# Reading a nanobody interface on a receptor tyrosine kinase

The starting design was a 118-residue nanobody set against part of a receptor protein-tyrosine kinase from jawed vertebrates. Every structure and binding effect described here was predicted by computation, and none was measured.

Target: MILVDGQPRLKGEMTISHMLNIATQIASGMVYLASQHFVHRDLATRNCLVGGNVQVKIGDFGMSRDVYSTDYYRVGASLKAHYYRVGGHTMLPIRWMPPESIMYRKFTTESDVWSFGVILWEIFTYGKQPWFQLSNNEVIECITQGRVLERPRVCPKEVYDIMLGCWQREPQQRLSIKDIHRILQALGKTSPIYLDILG

Starting nanobody: EVQLQASGGGLVQPGGSLRLSCAASGIILSTYMTSWYRQAPGKQREVVATITSGGVPAYQDSVEGRFTISRDMAKNTVYLQMNSLKPEDTAVYFCNARKLSVNLENYWGQGTQVTVSS

Modelled complex:
């Protein structure tokens, strides 16, 4: 399962309905966090747990072991404009971050929505690392230039539309997590034949 | 020039029905996510119903089962059928078309008033 650290995913055993269910549960948790005015700042599948009945919870496990994780990049002096240091070196999960977080260290519920889009991409790629072909510096350049991750092969177009809605450059133009949750619920109720990867 | 023309509002008694229409020109709705929003006096604008570019409808909890969003691709029009109307449904209703792409397209129609009163 893509929600347990780097272990192999269940390729071919995971249906579109299964992936939508997981995505919907994560979105539901984010609706709750947003209702409490909480900004997570480190949303990724590595920070989600899957229980015995495919129950999904958002956690914060990355902070406890993520300083030396391949999913994290140390932000040294190369990105110093408009960001805040907390003690020594700042470690940021740049592959899950929107341009405004990378460039200005601005974290909001809208930046969490961007990260949710990356979670969707992780789910529908069976847990690949975002921008896995690029170095950290290349990723920073790509994101700040306005490039977005490509549609995964198995991803229905309606789900990729949600990802693109999460990755709008202007934070205020991004989908709200409430809308995302509502749409994902509806997609999960639709026959898989209409959400087939053939699109 | 893109235009969304919303219509079909009016005064209706509780329990009644109305059908809102939003005719689009300058775009082809099948490539857009289309939504109806409403704004009651003193309240924030809220989404009521959405239909995805692939035709999947999604609803706010308070209207599910009473409202139906649909579209007619031949007329390039999205509809909101509102049944079993309640005084709480009184608001200005707006249609919105959004293309979720790298280059954002986000269009709003003019509001149409819906009033539900005895």
């Amino acid at each position: 399962m893509i929600l347990v650290d780097g272990q192999p995913r269940l390729k071919g055993e995971m249906t579109i309905s299964h992936m939508l269910n997981i995505a919907t549960q994560i979105a539901s948790g984010m609706v709750y966090l947003a209702s409490q005015h909480f900004v997570h700042r480190d949303l990724a599948t590595r920070n989600c747990l899957v229980g015995g009945n495919v129950q999904v919870k958002i956690g914060d496990f990355g902070m406890s072991r993520d300083v030396y994780s391949t999913d994290y990049y140390r932000v040294g002096a190369s990105l110093k404009a408009h960001y805040y240091r907390v003690g020594g070196h700042t470690m940021l999960p740049i592959r899950w971050m929107p341009p405004e977080s990378i460039m200005y260290r601005k974290f909001t519920t809208e930046s969490d929505v961007w990260s949710f889009g990356v979670i969707l991409w992780e789910i529908f790629t069976y847990g690949k690392q975002p921008w896995f072909q690029l170095s950290n510096n290349e990723v920073i350049e790509c994101i700040t230039q306005g490039r977005v991750l490509e549609r995964p092969r198995v991803c229905p177009k309606e789900v990729y539309d949600i990802m693109l809605g999460c990755w709008q450059r202007e934070p205020q133009q991004r989908l709200s997590i409430k809308d995302i949750h509502r749409i994902l619920q509806a997609l999960g109720k639709t026959s898989p034949i209409y959400l087939d990867i053939l699109g | 020039e893109v235009q969304l023309q919303a219509s079909g509002g009016g005064l209706v008694q509780p329990g009644g029905s109305l059908r809102l229409s939003c005719a689009a020109s300058g775009i082809i709705l099948s490539t857009y996510m289309t939504s109806w929003y409403r704004q009651a006096p003193g309240k924030q604008r809220e989404v009521v119903a959405t239909i995805t570019s692939g035709g999947v409808p999604a609803y706010q909890d308070s209207v599910e089962g009473r409202f139906t969003i649909s579209r007619d691709m031949a007329k390039n029009t999205v509809y909101l059928q509102m049944n079993s109307l309640k005084p709480e449904d009184t608001a200005v209703y707006f249609c919105n078309a959004r293309k979720l792409s790298v280059n954002l397209e986000n269009y709003w129609g003019q509001g149409t008033q819906v009033t539900v009163s005895s």

Residues are numbered sequentially along each chain, without an antibody numbering scheme.

The nanobody's CDR2 loop lay along a target helix, with Val56 against Ala186 and Leu187, Ala58 against Arg182 and Ile183, and the Tyr59 backbone hydrogen-bonded to Arg182. Framework Val47 met the same helix at Asp179 and Arg182. In CDR3, Leu100 rested on another target helix at Asp161 and Gly165, while Ser101, Leu104 and Asn106 engaged the target's Gln168 and Gln173.

Each round altered the parent sequence, meaning the best design so far, and was compared with it. Substituted residues always belong to the nanobody.

## Round 1: Val56 to Asn

Val56, in CDR2, sat against the target's Ala186 and Leu187. With Asn there, predicted affinity fell, and the parent sequence was kept. The model could not place the variant reliably. An amide probably suits this nonpolar patch poorly, since it gives up water without finding hydrogen-bond partners.

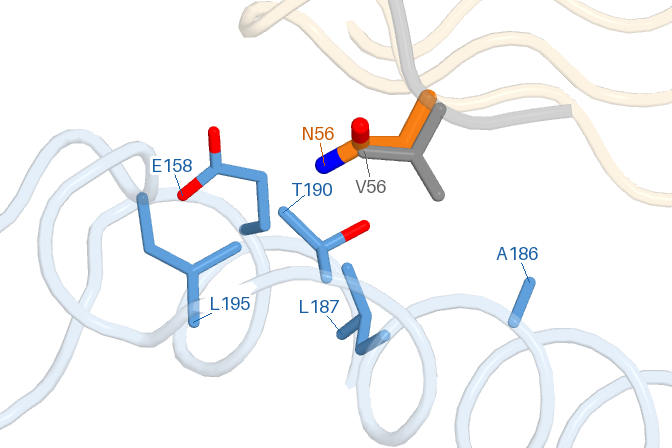
Val56 to Asn near the target's Ala186 and Leu187, with the old side chain gray, the new one orange and target residues blue. The close-ups each come from a single predicted structure, whose polar contacts are dashed; the description keeps to bonds found in a majority of the models.

## Round 2: Pro57 to Thr and Leu100 to Met

Pro57 in CDR2 only grazed the target's Ala186, while Leu100 in CDR3 lay on Asp161 and Gly165. Predicted affinity was essentially unchanged, and neither substitution was retained. Thr57 still grazed Ala186, and the flexible Met100 reached additionally to the target's Leu164 and Leu175. Broader contact did not bring a net gain in this pairing.

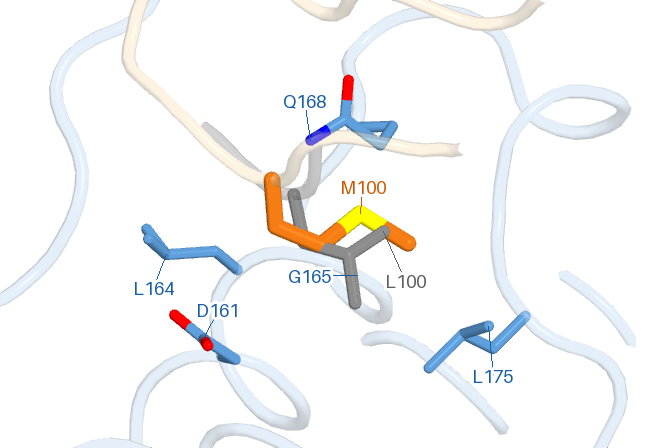
Leu100 to Met among the target's Asp161, Leu164, Gly165 and Leu175.

## Round 3: Val56 to Lys

This round returned to the valine covering the target's Ala186 and Leu187. By the model, the Lys variant was less likely to bind, and it was dropped. Its position on the target was uncertain. Together with Asn56, this suggests that the patch prefers a compact hydrocarbon to a polar or charged group.

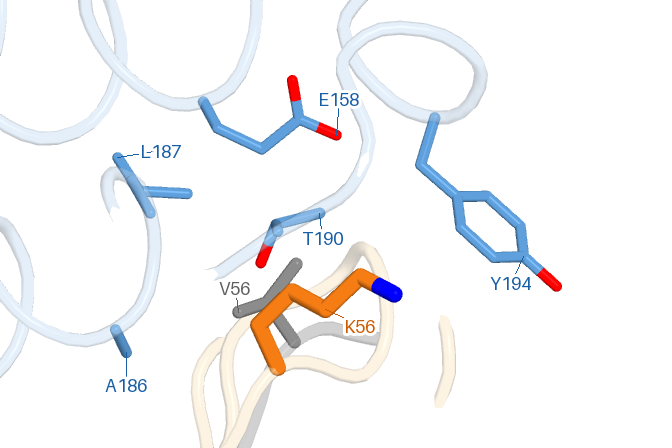
Val56 to Lys beside the target's Ala186, Leu187 and Thr190.

## Round 4: Ser101 to Leu

Ser101 in CDR3 hydrogen-bonded through its backbone to the target's Gln168. The modelled interface deteriorated with Leu, so Ser stayed. No dependable binding arrangement emerged. Leucine could in principle make the same backbone bond, so its branched, nonpolar side chain may have been the difficulty.

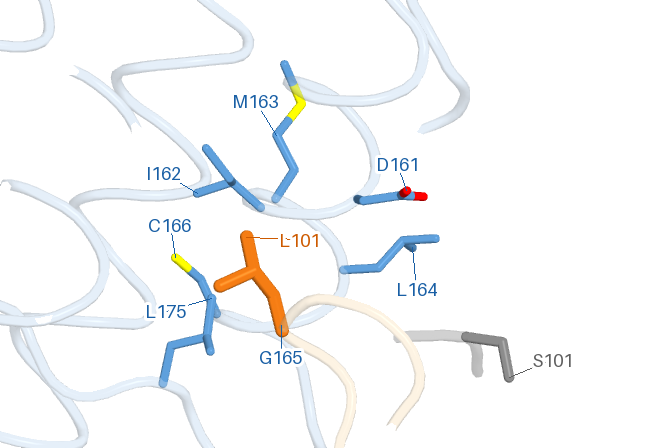
Ser101 to Leu, laid onto the earlier design's pose, near the target's Asp161, Leu164 and Gly165.

## Round 5: Gly54 to Thr

Gly54 in CDR2 made only glancing contact with the target's Glu158. Substituting Thr lowered predicted affinity, and the parent sequence stood. The model did not settle on a placement. Glycine permits backbone angles that are costly for other residues, and this loop may need them.

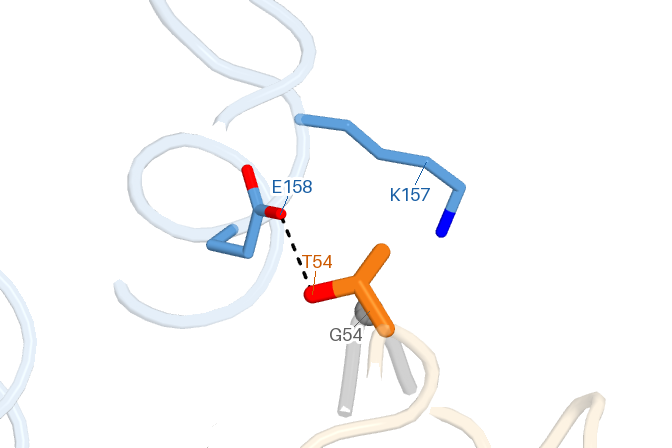
Gly54 to Thr near the target's Lys157 and Glu158.

## Round 6: Ala58 to Trp

Ala58 in CDR2 nestled against the target's Arg182 and Ile183. The Trp variant was less likely to bind in the model and was discarded. It could not be docked with confidence, plausibly because an indole ring cannot fit where a methyl group already meets the helix.

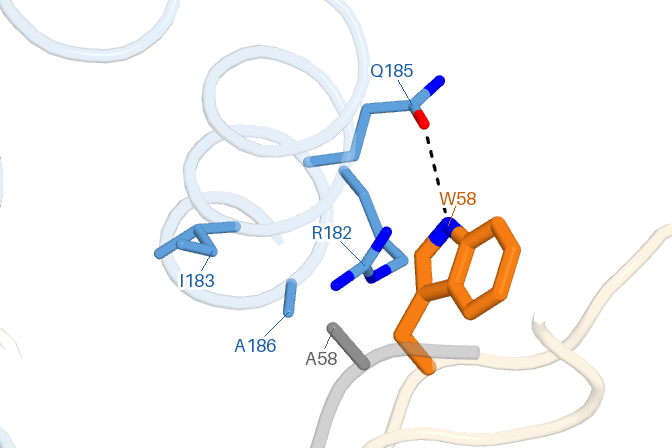
Ala58 to Trp beside the target's Arg182, Ile183 and Ala186.

## Round 7: Gly54 to Trp and Leu104 to Pro

Gly54 skimmed the target's Glu158, and Leu104 in CDR3 leaned on Gln168 and Gln173. Predicted affinity fell, and the pair was set aside. No reliable complex was obtained. Either substitution could have distorted its loop, and this round cannot separate them.

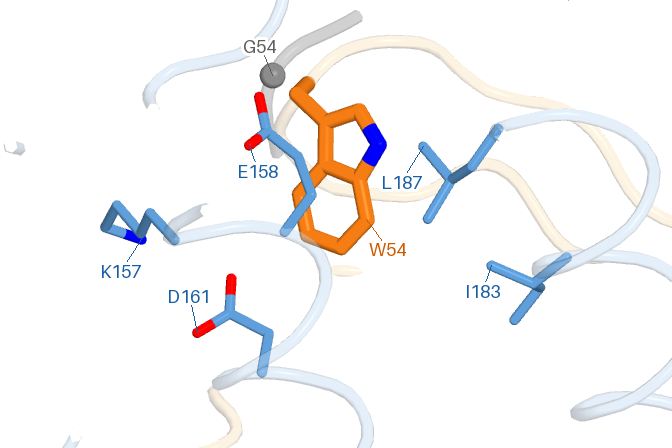
Gly54 to Trp near the target's Lys157, Glu158 and Asp161.

## Round 8: Leu100 to Met and Ser101 to Lys

Leu100 rested on the target's Asp161 and Gly165, and the Ser101 backbone bonded to Gln168. Predicted affinity rose sharply, and this variant became the parent sequence.

Met100 kept leucine's contacts and added the target's Leu175, while Lys101 preserved the backbone bond. Because Met100 had brought no gain alongside Thr57, Lys101 or the combination may have mattered, but Lys101 was never tested alone. Its positive charge could suit the nearby acidic Asp161, although no salt bridge between them appeared.

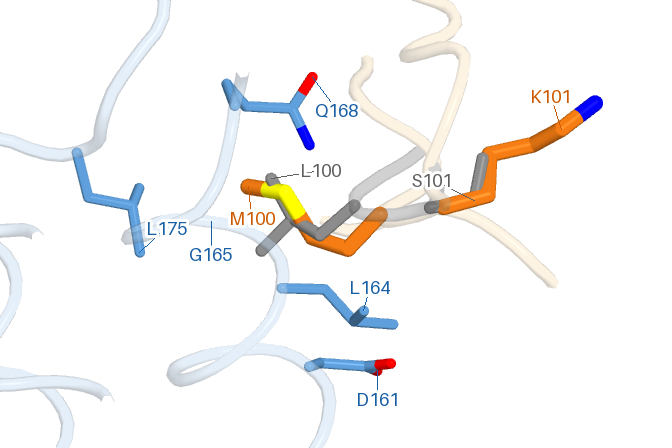
Leu100 to Met and Ser101 to Lys with the target's Asp161, Gly165, Gln168 and Leu175.

## Round 9: Leu104 to Pro

In the new parent sequence, Leu104 still lay against the target's Gln168 and Gln173. With Pro, the modelled interface deteriorated, and the substitution was not kept. Pro104 touched only Gln168, although the nanobody's Arg98 gained a hydrogen bond to the Gln173 backbone. Proline restricts the backbone and has no amide hydrogen to donate, either of which may have hindered CDR3 here.

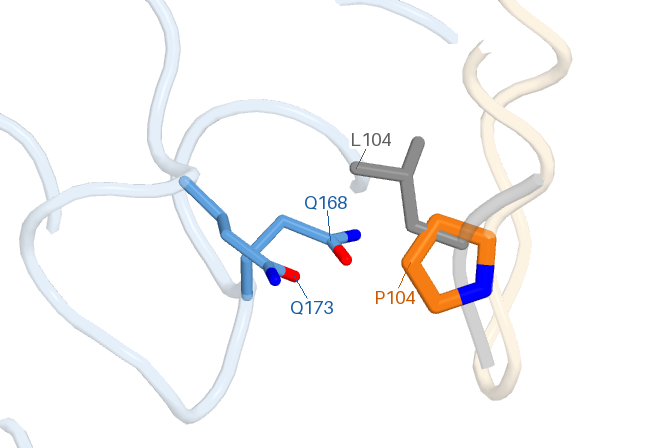
Leu104 to Pro beside the target's Gln168 and Gln173.

## Round 10: Gly54 to Ser and Gly55 to Leu

The Gly54 backbone now hydrogen-bonded to the target's Glu158, which Gly55 lightly brushed. Predicted affinity dropped steeply, so both glycines stayed. The variant had no well-defined placement. The result fits a CDR2 turn that needs glycine's flexibility and small size, though the loss cannot be assigned to either position.

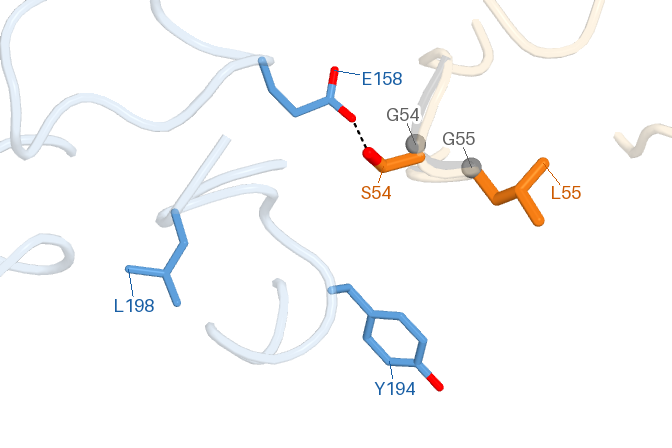
Gly54 to Ser and Gly55 to Leu with the target's Glu158, Tyr194 and Leu198.

## Round 11: Asn103 to Arg

Asn103 in CDR3 had no persistent contact with the target. Arg left the modelled interface about as good as before and was not adopted. It found no steady partner either, suggesting that this side chain faced mostly solvent.

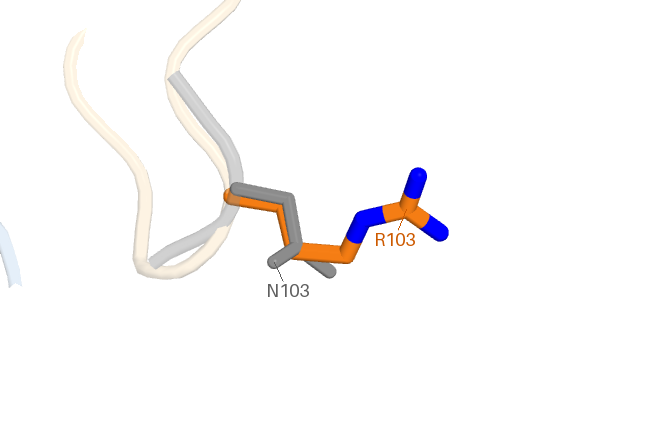
Asn103 to Arg, with no target residue close enough to be drawn.

## Round 12: Thr52 to Val and Val56 to Pro

Thr52 in CDR2 pressed against the target's Glu158 and hydrogen-bonded to it, while Val56 covered Ala186 and Leu187. The variant was far less likely to bind, by the model, and was rejected. Its docking was unresolved. Valine resembles threonine in shape but lacks the hydroxyl, and proline may have bent the loop away from the nonpolar patch. Either could explain the loss.

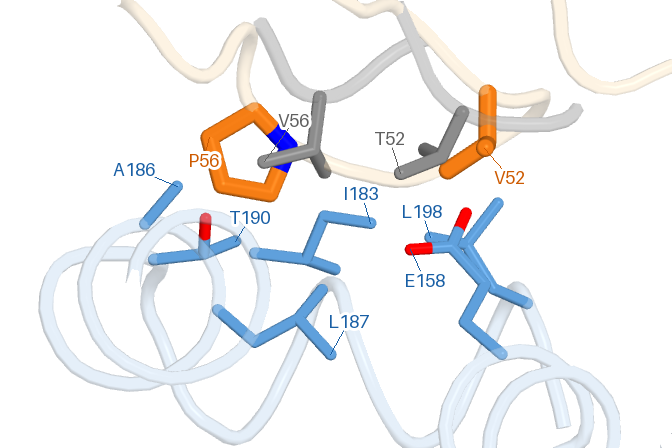
Thr52 to Val and Val56 to Pro, laid onto the earlier design's pose, near the target's Glu158, Ala186 and Leu187.

## Round 13: Thr50 to Ser and Arg98 to Asp

Thr50 in CDR2 just reached the target's Ile183, and Arg98 in CDR3 had marginal contact with Leu175 and Asp179. The modelled interface deteriorated severely, leaving the parent sequence in place. No trustworthy complex was predicted. Reversing a positive charge near Asp179 could have introduced repulsion, but Ser50 may also have contributed.

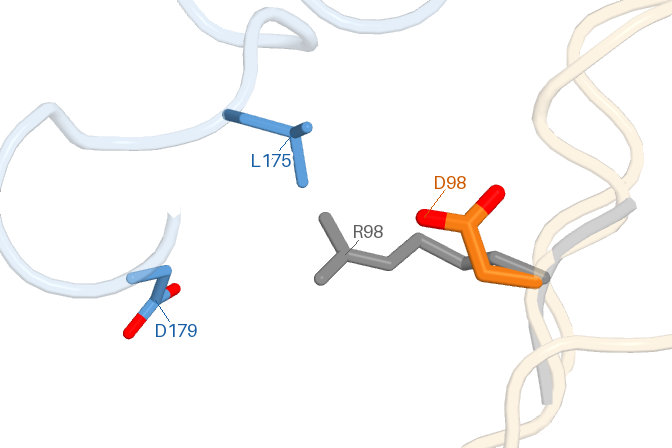
Arg98 to Asp, laid onto the earlier design's pose, near the target's Leu175 and Asp179.

## Round 14: Asn106 to Thr

Asn106 in CDR3, originally bonded to the target's Gln173, had no steady contact in the current parent sequence. Predicted affinity rose with Thr, which was carried forward. Thr106 made no lasting contact either. Elsewhere, the nanobody's Glu64 lost a salt bridge to the target's Lys189, and Met100 lost contact with Gly165. The contacts do not explain this gain.

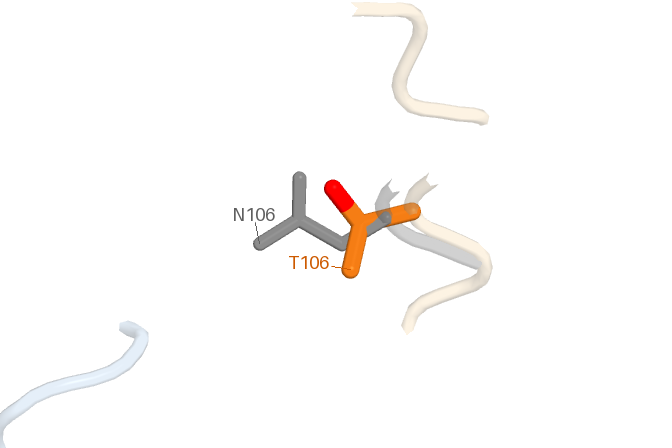
Asn106 to Thr, with no target residue near enough to be shown.

## Round 15: Asn103 to Arg and Leu104 to Ser

Asn103 now grazed the target's Gln168. Leu104 lay against Gln168 and Gln173 and made a backbone hydrogen bond to Gln168. The modelled interface improved, and the variant became the parent sequence.

Arg103 only grazed Gln168, whereas Ser104 kept the backbone bond and added a side-chain hydrogen bond to it. Elsewhere in the nanobody, the Val102 backbone bonded to Gln168, Arg98 bonded to the Gln173 backbone, and Met100 regained Gly165, while Met33 lost contact with Ile183. A small hydroxyl side chain may have let CDR3 settle against this polar surface. Arg103's earlier neutrality points toward Ser104, though Ser104 was not tested alone.

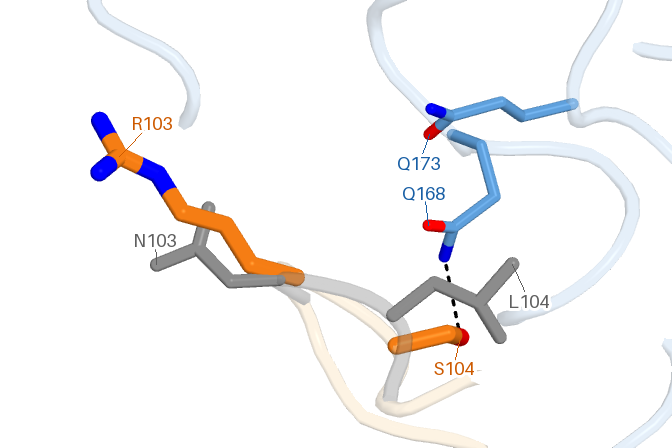
Asn103 to Arg and Leu104 to Ser beside the target's Gln168 and Gln173.

## The final design and what the target wants

The best design overall came from round 15 and had much higher predicted affinity than the start, with a confidently modelled interface. It carried Leu100 to Met, Ser101 to Lys, Asn103 to Arg, Leu104 to Ser and Asn106 to Thr.

Final nanobody: EVQLQASGGGLVQPGGSLRLSCAASGIILSTYMTSWYRQAPGKQREVVATITSGGVPAYQDSVEGRFTISRDMAKNTVYLQMNSLKPEDTAVYFCNARKMKVRSETYWGQGTQVTVSS

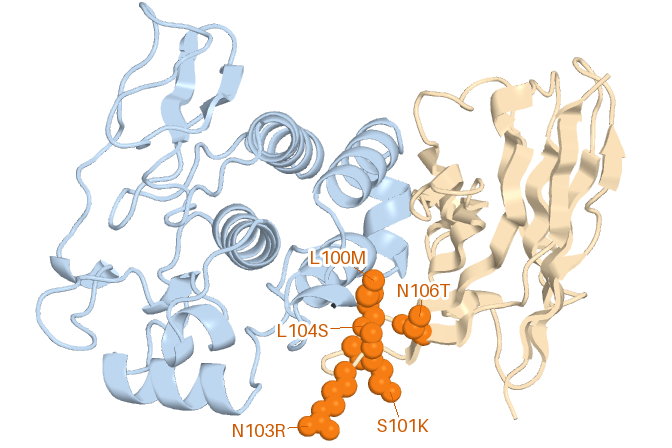
The whole final complex, with the target pale blue, the nanobody pale orange and side chains that differ from the start as orange spheres.

The predictions favor small, nonpolar side chains along the target helix running from Asp179 to Leu187: Val56 on Ala186 and Leu187, and Ala58 on Ile183, with the untested Val47 on Asp179. At the target's Glu158, they favor keeping the hydrogen bonds from Thr52 and the Gly54 backbone.

In CDR3, the favored arrangement spreads a flexible, nonpolar Met100 over the target's Asp161, Leu164, Gly165 and Leu175. The target's Gln168 anchors the loop through the backbones of Lys101, Val102 and Ser104 and the Ser104 hydroxyl, while Arg98 bonds to the Gln173 backbone. Thr was preferred to Asn at 106, for reasons the contacts leave open.

The predictions argue against polar or charged residues at 56, a bulky ring at 58, replacing Gly54, leucine at 101 and proline at 104. On evidence from paired substitutions only, they also discourage losing the Thr52 hydroxyl, enlarging Gly55, placing proline at 56 or putting a negative charge at 98.